The target is a single cache domain-containing protein from Bacillota.

Target sequence: MKDELVDSTYLRLKACATSVEQYFTWDIREDILEKDDISYQFIDSLQDEHIEQTLFMEDERFITSIVDKDGNRAEGTKADPQIWETVRAGNDYETDGVEIQGEEYYVYYMPVCSDDGEILGMAFAGERESIVQDAISDMLRSLVLRSVKRMQPATRK

Starting binder, a 67-residue minibinder: MKEERRKFKKAFLEFQQIASKYFSENSEPNPKIFLSYLSAVLELLEDGYTEEAYELIKEAIEELKER

Modelled complex:
Amino acid sequence: MKDELVDSTYLRLKACATSVEQYFTWDIREDILEKDDISYQFIDSLQDEHIEQTLFMEDERFITSIVDKDGNRAEGTKADPQIWETVRAGNDYETDGVEIQGEEYYVYYMPVCSDDGEILGMAFAGERESIVQDAISDMLRSLVLRSVKRMQPATRK
Amino acid sequence: MKEERRKFKKAFLEFQQIASKYFSENSEPNPKIFLSYLSAVLELLEDGYTEEAYELIKEAIEELKER
Repeated sequence: MKDELVDSTYLRLKACATSVEQYFTWDIREDILEKDDISYQFIDSLQDEHIEQTLFMEDERFITSIVDKDGNRAEGTKADPQIWETVRAGNDYETDGVEIQGEEYYVYYMPVCSDDGEILGMAFAGERESIVQDAISDMLRSLVLRSVKRMQPATRK
Repeated sequence: MKEERRKFKKAFLEFQQIASKYFSENSEPNPKIFLSYLSAVLELLEDGYTEEAYELIKEAIEELKER
């Protein structure tokens, strides 16, 4: 049950990261990537779902929904070197416990490629671990409550 | 080219917003439906079939609205 919710989280994050890659495909292919209003509307589009999204150029956050403690976008900050090393080799990267701006995340990264297949950066989606763990705890509480109700003997006055 | 880029980006933003609503409102969402559409879109874009990718996004929007 816990593993099934975590697996579902990674599948959702993969879907979101793939969407980030696809959204910017034209700009990447034409080498005209810019920080414009419609790009930010897109990158912020899953905030109500507690999903952060980022387009990296190489290891550097270029367009991101993640903000620092002052509310400024964490653009110009870098991913952990091991993540970029994995992704620049052509591999997706998913894990938990990644610290970004003081919060820990479940994360999914994937390569972002030119027309020629050159890996130029990464597409990212992440969800704070506290959100995922709260959802797991809520599910387990509901399951325990149902189990306790089934085990209680009927009582009458 | 510039108008085609705007058209594609606007459609894809709408697609993601509808997908977000689907995940938010569905107690057991199926991300594989979302991933299969994105995989097909990626394949079309990689092959240079930009208009076909746009049309597939529109189809995906209609499909997710029905779920």

Every structure and every outcome below is computed by a structure prediction model, and none has been confirmed by experiment.

### Round 1: F34K

Where F34K is made, this binder's predicted affinity is preserved, neither better nor worse in any meaningful way. Position 34 is in the binder's helix 2. The model can't place the parent sequence on the target with confidence, so there are no trustworthy "before" contacts for F34. With the replacement, K34 only grazes the target's A15, C16 and S19. Trading an aromatic ring for a charged chain is a big chemical change, but contacts this thin can't explain the level result. The parent sequence stays as it was.

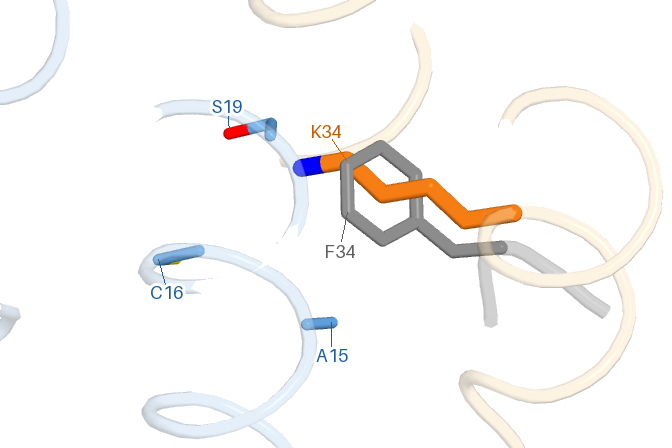
Close-up of F34K, with the old side chain in gray, the new one in orange and target residues A15, C16 and S19 in blue. Here and below, any dashes link polar atoms that lie close in one sampled model; the text goes by what most predictions agree on, which may be fewer bonds.

### Round 2: F8Q and L35I

Mutant F8Q plus L35I; the predicted target binding is diminished. F8 is in helix 1 and L35 in helix 2. F8Q swaps an aromatic side chain for a polar one, while L35I only moves a branch on a greasy side chain of the same size. Neither the parent sequence nor the mutant gets a confident placement, so no contact explains the drop. Losing the ring at 8 is the larger chemical change, but the two were made together and the blame can't be assigned. Neither is kept.

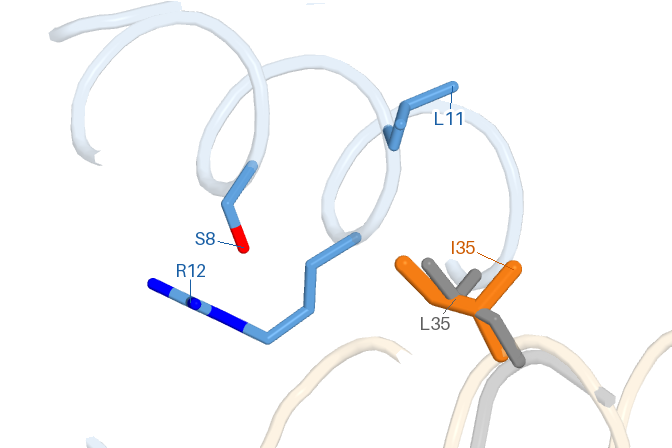
Close-up of L35I, with the old binder laid onto the new pose and target residues S8, L11 and R12 drawn.

### Round 3: V41E

Binding verdict, V41E in the binder: worsened, by prediction. Position 41 is in helix 2, and the replacement puts a negative charge where there was a small greasy side chain. Again there is no confident pose before or after, so the model doesn't show what either residue touches. A plausible inference is that a charge is poorly tolerated in a spot that suited valine, whether against the target or within the binder itself. V41 stays.

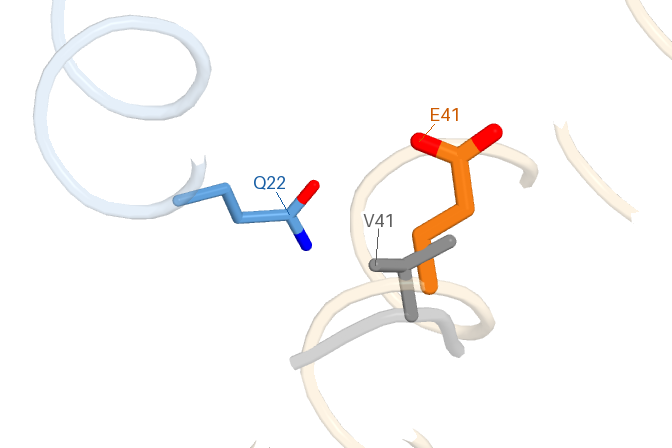
Close-up of V41E, with target residue Q22 drawn.

### Round 4: S24A and G48P

Where S24A and G48P are made, this binder's predicted affinity is preserved. S24 is near the end of helix 1, and alanine merely removes its hydroxyl. G48 is in a loop, where proline stiffens the backbone. There is no confident pose on either side of the change, so the contacts are silent here. A level result for the pair could also hide two small effects that cancel. The parent sequence is unchanged.

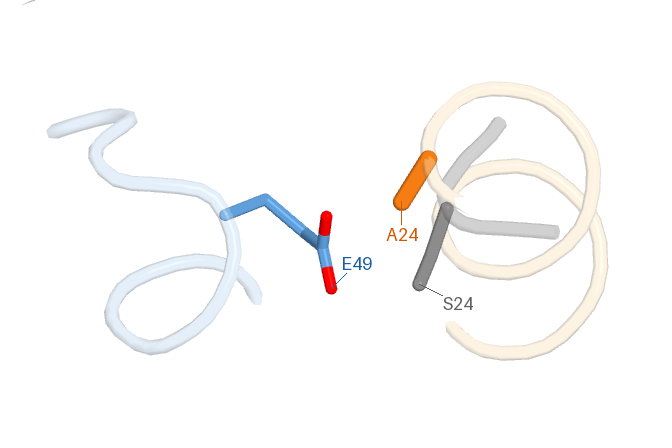
Close-up of S24A, with target residue E49 drawn.

### Round 5: S24F and L42N

Mutant S24F plus L42N; the predicted target binding is enhanced. Now the model does offer contacts. F24, in helix 1, lies against the target's R12, E49 and I51, while N42, in helix 2, rests on the target's Q22. The likely reason is that a large aromatic ring covers surface that a small serine can't reach, and that asparagine is a reasonable polar neighbor for glutamine. The replacements arrived together, so neither earns the credit alone. Both carry forward into the new parent sequence.

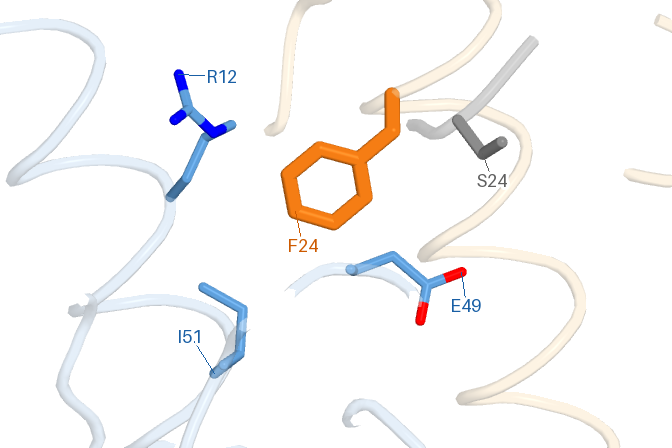
Close-up of S24F, with target residues R12, E49 and I51 drawn.

### Round 6: Q16W and F24E

Binding verdict, Q16W with F24E in the binder: steady, as modelled. Both positions are in helix 1. In the parent sequence, Q16 hydrogen-bonds to the target's S19, S45 and Q53 and rests on F42 and L46. W16 gives up those hydrogen bonds but spreads over A15, C16, S19, F42 and L46. Meanwhile F24 loses its packing, and E24 ends up near the target's E49, where like charges should repel. One reading is that the tryptophan's added surface offsets the poor glutamate, though the pair can't prove it. Neither is kept.

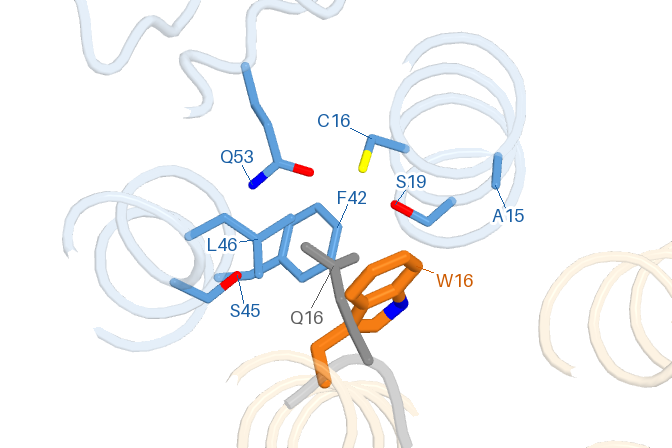
Close-up of Q16W, with target residues A15, C16, S19, F42, S45, L46 and Q53 drawn.

### Round 7: L13I

Where L13I is made, this binder's predicted affinity climbs. It is a single replacement in helix 1, so the gain belongs to it. L13 touches the target's Q41 and F42; I13 keeps both and adds Y23 and I38. The two side chains are equally large and greasy, so the inference is that isoleucine's shape fits this patch better. Nearby, the binder's R5 switches its salt bridge from D27 to E30, and K9 now lies against W26. I13 joins the parent sequence.

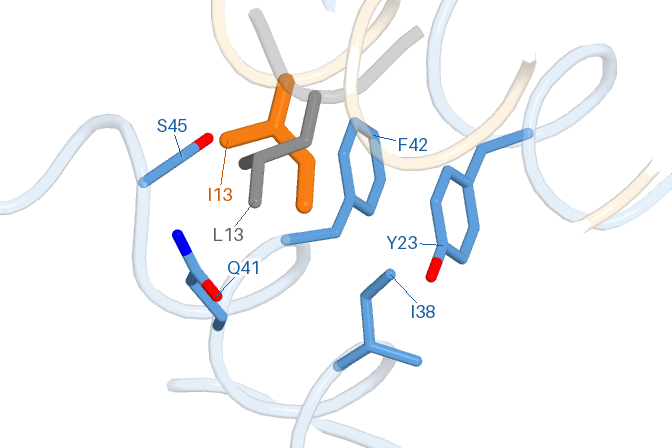
Close-up of L13I, with target residues Y23, I38, Q41, F42 and S45 drawn.

### Round 8: Q17K

Mutant Q17K; the predicted target binding is enhanced. Position 17 is in helix 1, and both the old glutamine and the new lysine rest on the target's S45. The listed contact is the same, so it doesn't explain the gain. The one clear difference is the added positive charge, which may suit a target rich in acidic residues, but no salt bridge appears to support that. K17 is carried forward.

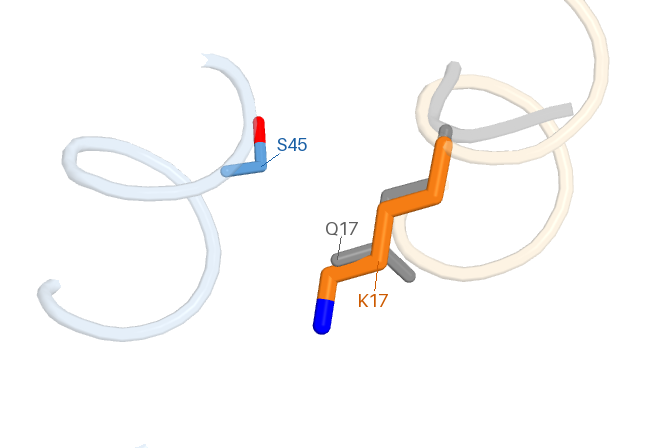
Close-up of Q17K, with target residue S45 drawn.

### Round 9: F12Y and F23M

Binding verdict, F12Y with F23M in the binder: much worsened, by prediction. Both are in helix 1. F12 sits against the target's S19, Y23 and F42; Y12 keeps those and gains packing and a hydrogen bond with Q22. F23 has no steady target contact, while M23 reaches R12 and C16. On paper both look like gains. Elsewhere, though, K9 loses W26 and I13 loses Y23, so the likeliest reading is that the binder has shifted at the cost of better contacts. Which replacement causes this is unclear, and both are dropped.

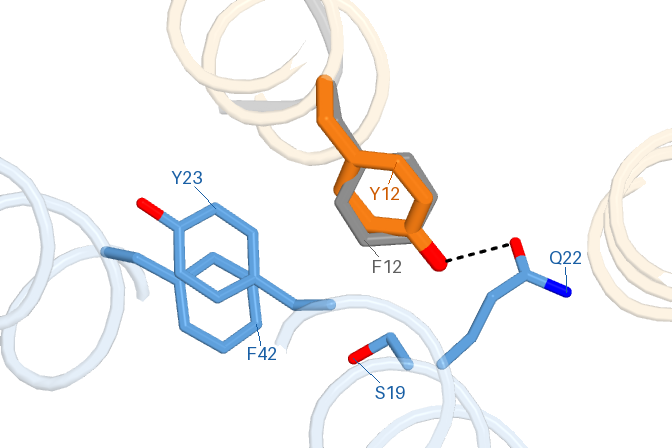
Close-up of F12Y, with target residues S19, Q22, Y23 and F42 drawn.

### Round 10: E28D

Where E28D is made, this binder's predicted affinity drops. E28 is in the loop after helix 1 and has no steady contact with the target, and neither does D28. The charge is the same and the side chain is just shorter. The backbone of neighboring P29 even picks up a hydrogen bond to the target's S8. The contacts therefore don't explain the loss; an effect on the loop's own shape is possible but not shown. E28 stays.

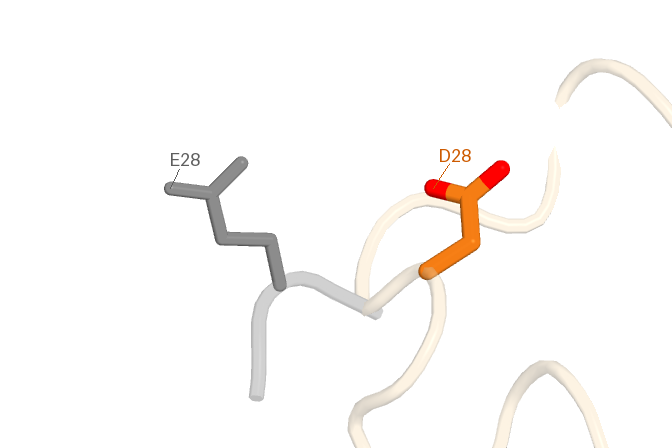
Close-up of E28D, with the old binder laid onto the new pose and no target residue close enough to be drawn.

### Round 11: K9Y and S20K

Mutant K9Y plus S20K; the predicted target binding is severely diminished. Both sit in helix 1. K9 lies against the target's Y23 and W26 and forms a salt bridge with D27, while S20 rests on E49. With both replaced, the model no longer finds a confident pose. Tyrosine can't supply the positive charge that pairs with D27, which is a likely part of the loss. Lysine facing E49 sounds favorable, yet it doesn't rescue the pair, and its own effect is unknown. The parent sequence stands.

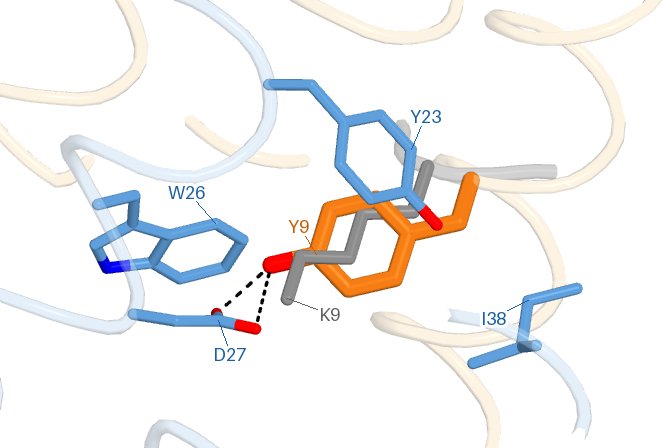
Close-up of K9Y, with target residues Y23, W26, D27 and I38 drawn.

### Round 12: R6K and I13V

Binding verdict, R6K with I13V in the binder: steady, as modelled. Both are in helix 1. R6 just brushes the target's I38, and K6 loses even that. I13 packs against Y23, I38, Q41 and F42; the smaller V13 keeps only Q41 and F42. F12 gains contact with Q22, which might compensate. Valine shares isoleucine's branching next to the backbone, so that shape may matter more than the extra reach. The parent sequence doesn't change.

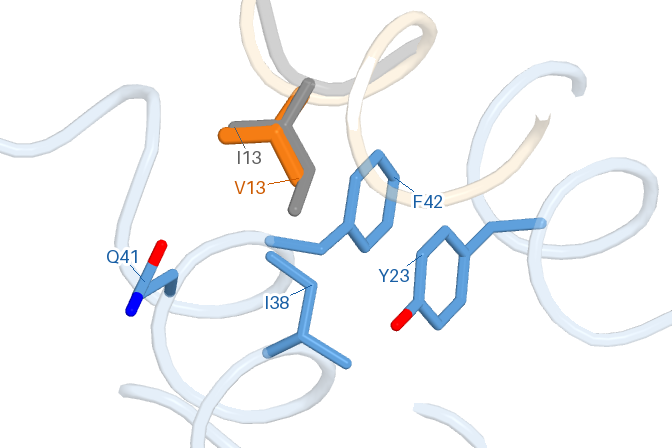
Close-up of I13V, with target residues Y23, I38, Q41 and F42 drawn.

### Round 13: Q16M and L45A

Where Q16M and L45A are made, this binder's predicted affinity plunges. M16, in helix 1, still rests on the target's S19, F42 and L46 but can't replace glutamine's side-chain hydrogen bonds to S19, S45 and Q53. L45, in helix 2, packs against W26, and the much smaller A45 has no steady contact there. K9 leaves W26 as well. Lost polar contacts and lost greasy cover both fit the result, and the pair can't separate them. Neither is kept.

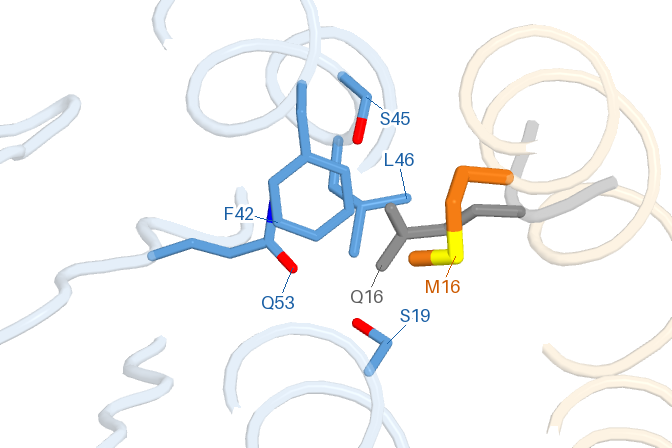
Close-up of Q16M, with target residues S19, F42, S45, L46 and Q53 drawn.

### Round 14: Q16T

Mutant Q16T; the predicted target binding is strongly diminished. This time position 16 is changed alone. Q16's hydrogen bonds to the target's S19, S45 and Q53 vanish, as does its packing on F42, leaving T16 touching only L46. K9 also loses W26. The simple inference is that threonine is too short to do glutamine's job in this parent sequence, so Q16 stays.

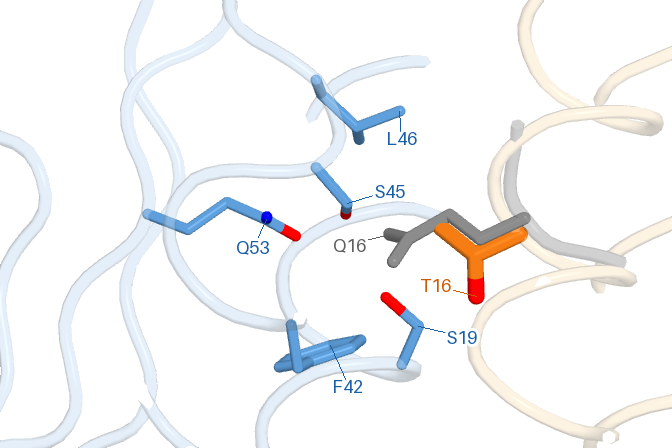
Close-up of Q16T, with target residues S19, F42, S45, L46 and Q53 drawn.

### Round 15: L38H

Binding verdict, L38H in the binder: worsened, by prediction. L38 is in helix 2, packed among the target's A15, T18, S19 and Q22, with its backbone hydrogen-bonded to Q22. H38 keeps that backbone bond, stays on T18 and Q22, and gains a hydrogen bond to S19, but loses A15. The likely reason is that a polar ring is a poorer match than leucine for this partly greasy surface. L38 is retained.

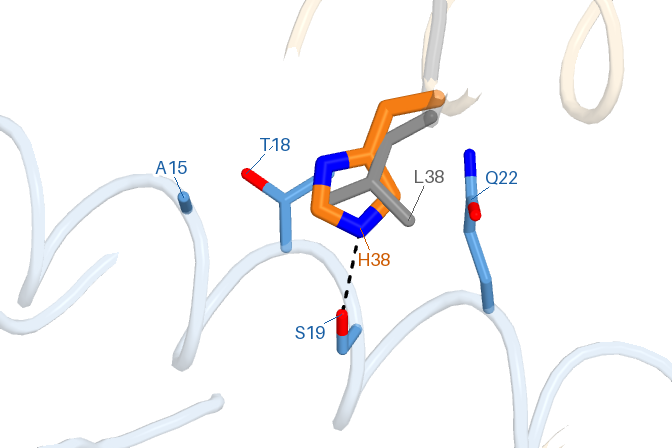
Close-up of L38H, with target residues A15, T18, S19 and Q22 drawn.

### Round 16: Q16T and S20V

Where Q16T and S20V are made, this binder's predicted affinity climbs. T16 again keeps only L46 and gives up glutamine's hydrogen bonds. One helical turn on, S20 touches the target's E49, while V20 touches both E49 and L46. The binder's K21 also gains a salt bridge with E49. Since Q16T alone does badly in this same parent sequence, the benefit depends on S20V being present; perhaps the added greasy contact on L46 makes up for the lost polar ones. S20V alone is untested. Both are carried forward.

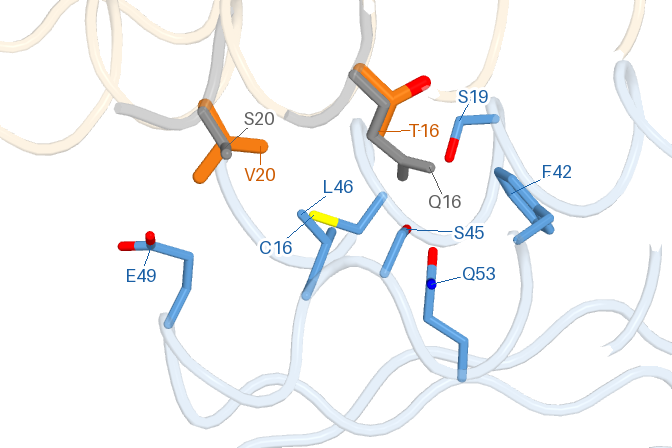
Close-up of Q16T and S20V, with target residues C16, S19, F42, S45, L46, E49 and Q53 drawn.

### Where it ends up

The best design overall is the one from round 16, predicted to bind far better than the starting binder, with a confident modelled interface.

Final binder: MKEERRKFKKAFIEFTKIAVKYFFENSEPNPKIFLSYLSAVNELLEDGYTEEAYELIKEAIEELKER

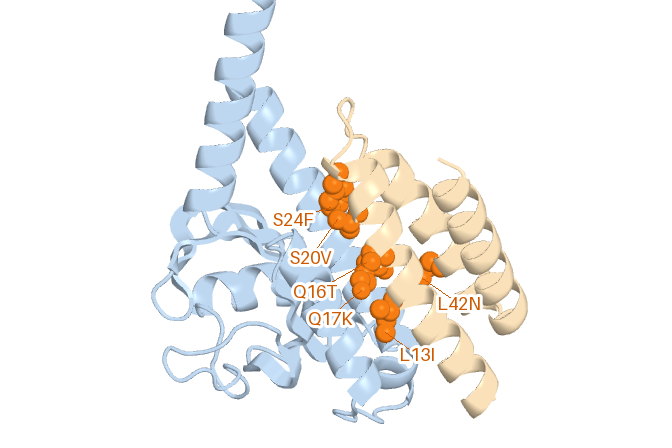
The whole final complex, with the target in pale blue, the binder in pale orange and the side chains that differ from the start as orange spheres.

### What this target wants from a binder

The predictions favor a helix 1 that is greasy in the middle and positively charged where it meets the target's acids. Position 13 wants a branched aliphatic: isoleucine beats leucine on its own, and valine holds level alongside R6K. Position 12 holds a phenylalanine against S19, Y23 and F42, and the one attempt to change it, paired with F23M, does badly.

For charge, K9 pairs with D27, R5 with E30 and K21 with E49. Only K9 has been tested, and only together with S20K. Lysine at 17 helps, for reasons the contacts don't show.

Treat 16 and 20 as a unit. Threonine at 16 is costly beside serine 20 but favorable beside valine 20. At 24, phenylalanine covers R12, C16 and I51, yet glutamate there comes out level when tryptophan sits at 16, so its value is less certain.

In helix 2, keep leucine at 38, against A15, T18, S19 and Q22. Leucine at 45 covers W26, and its loss may be part of a steep drop. Avoid an acid at 41 and leave E28 alone, even though it touches nothing. Above all, a new contact isn't automatically a gain: Y12 and H38 both add hydrogen bonds in designs that are predicted to bind worse.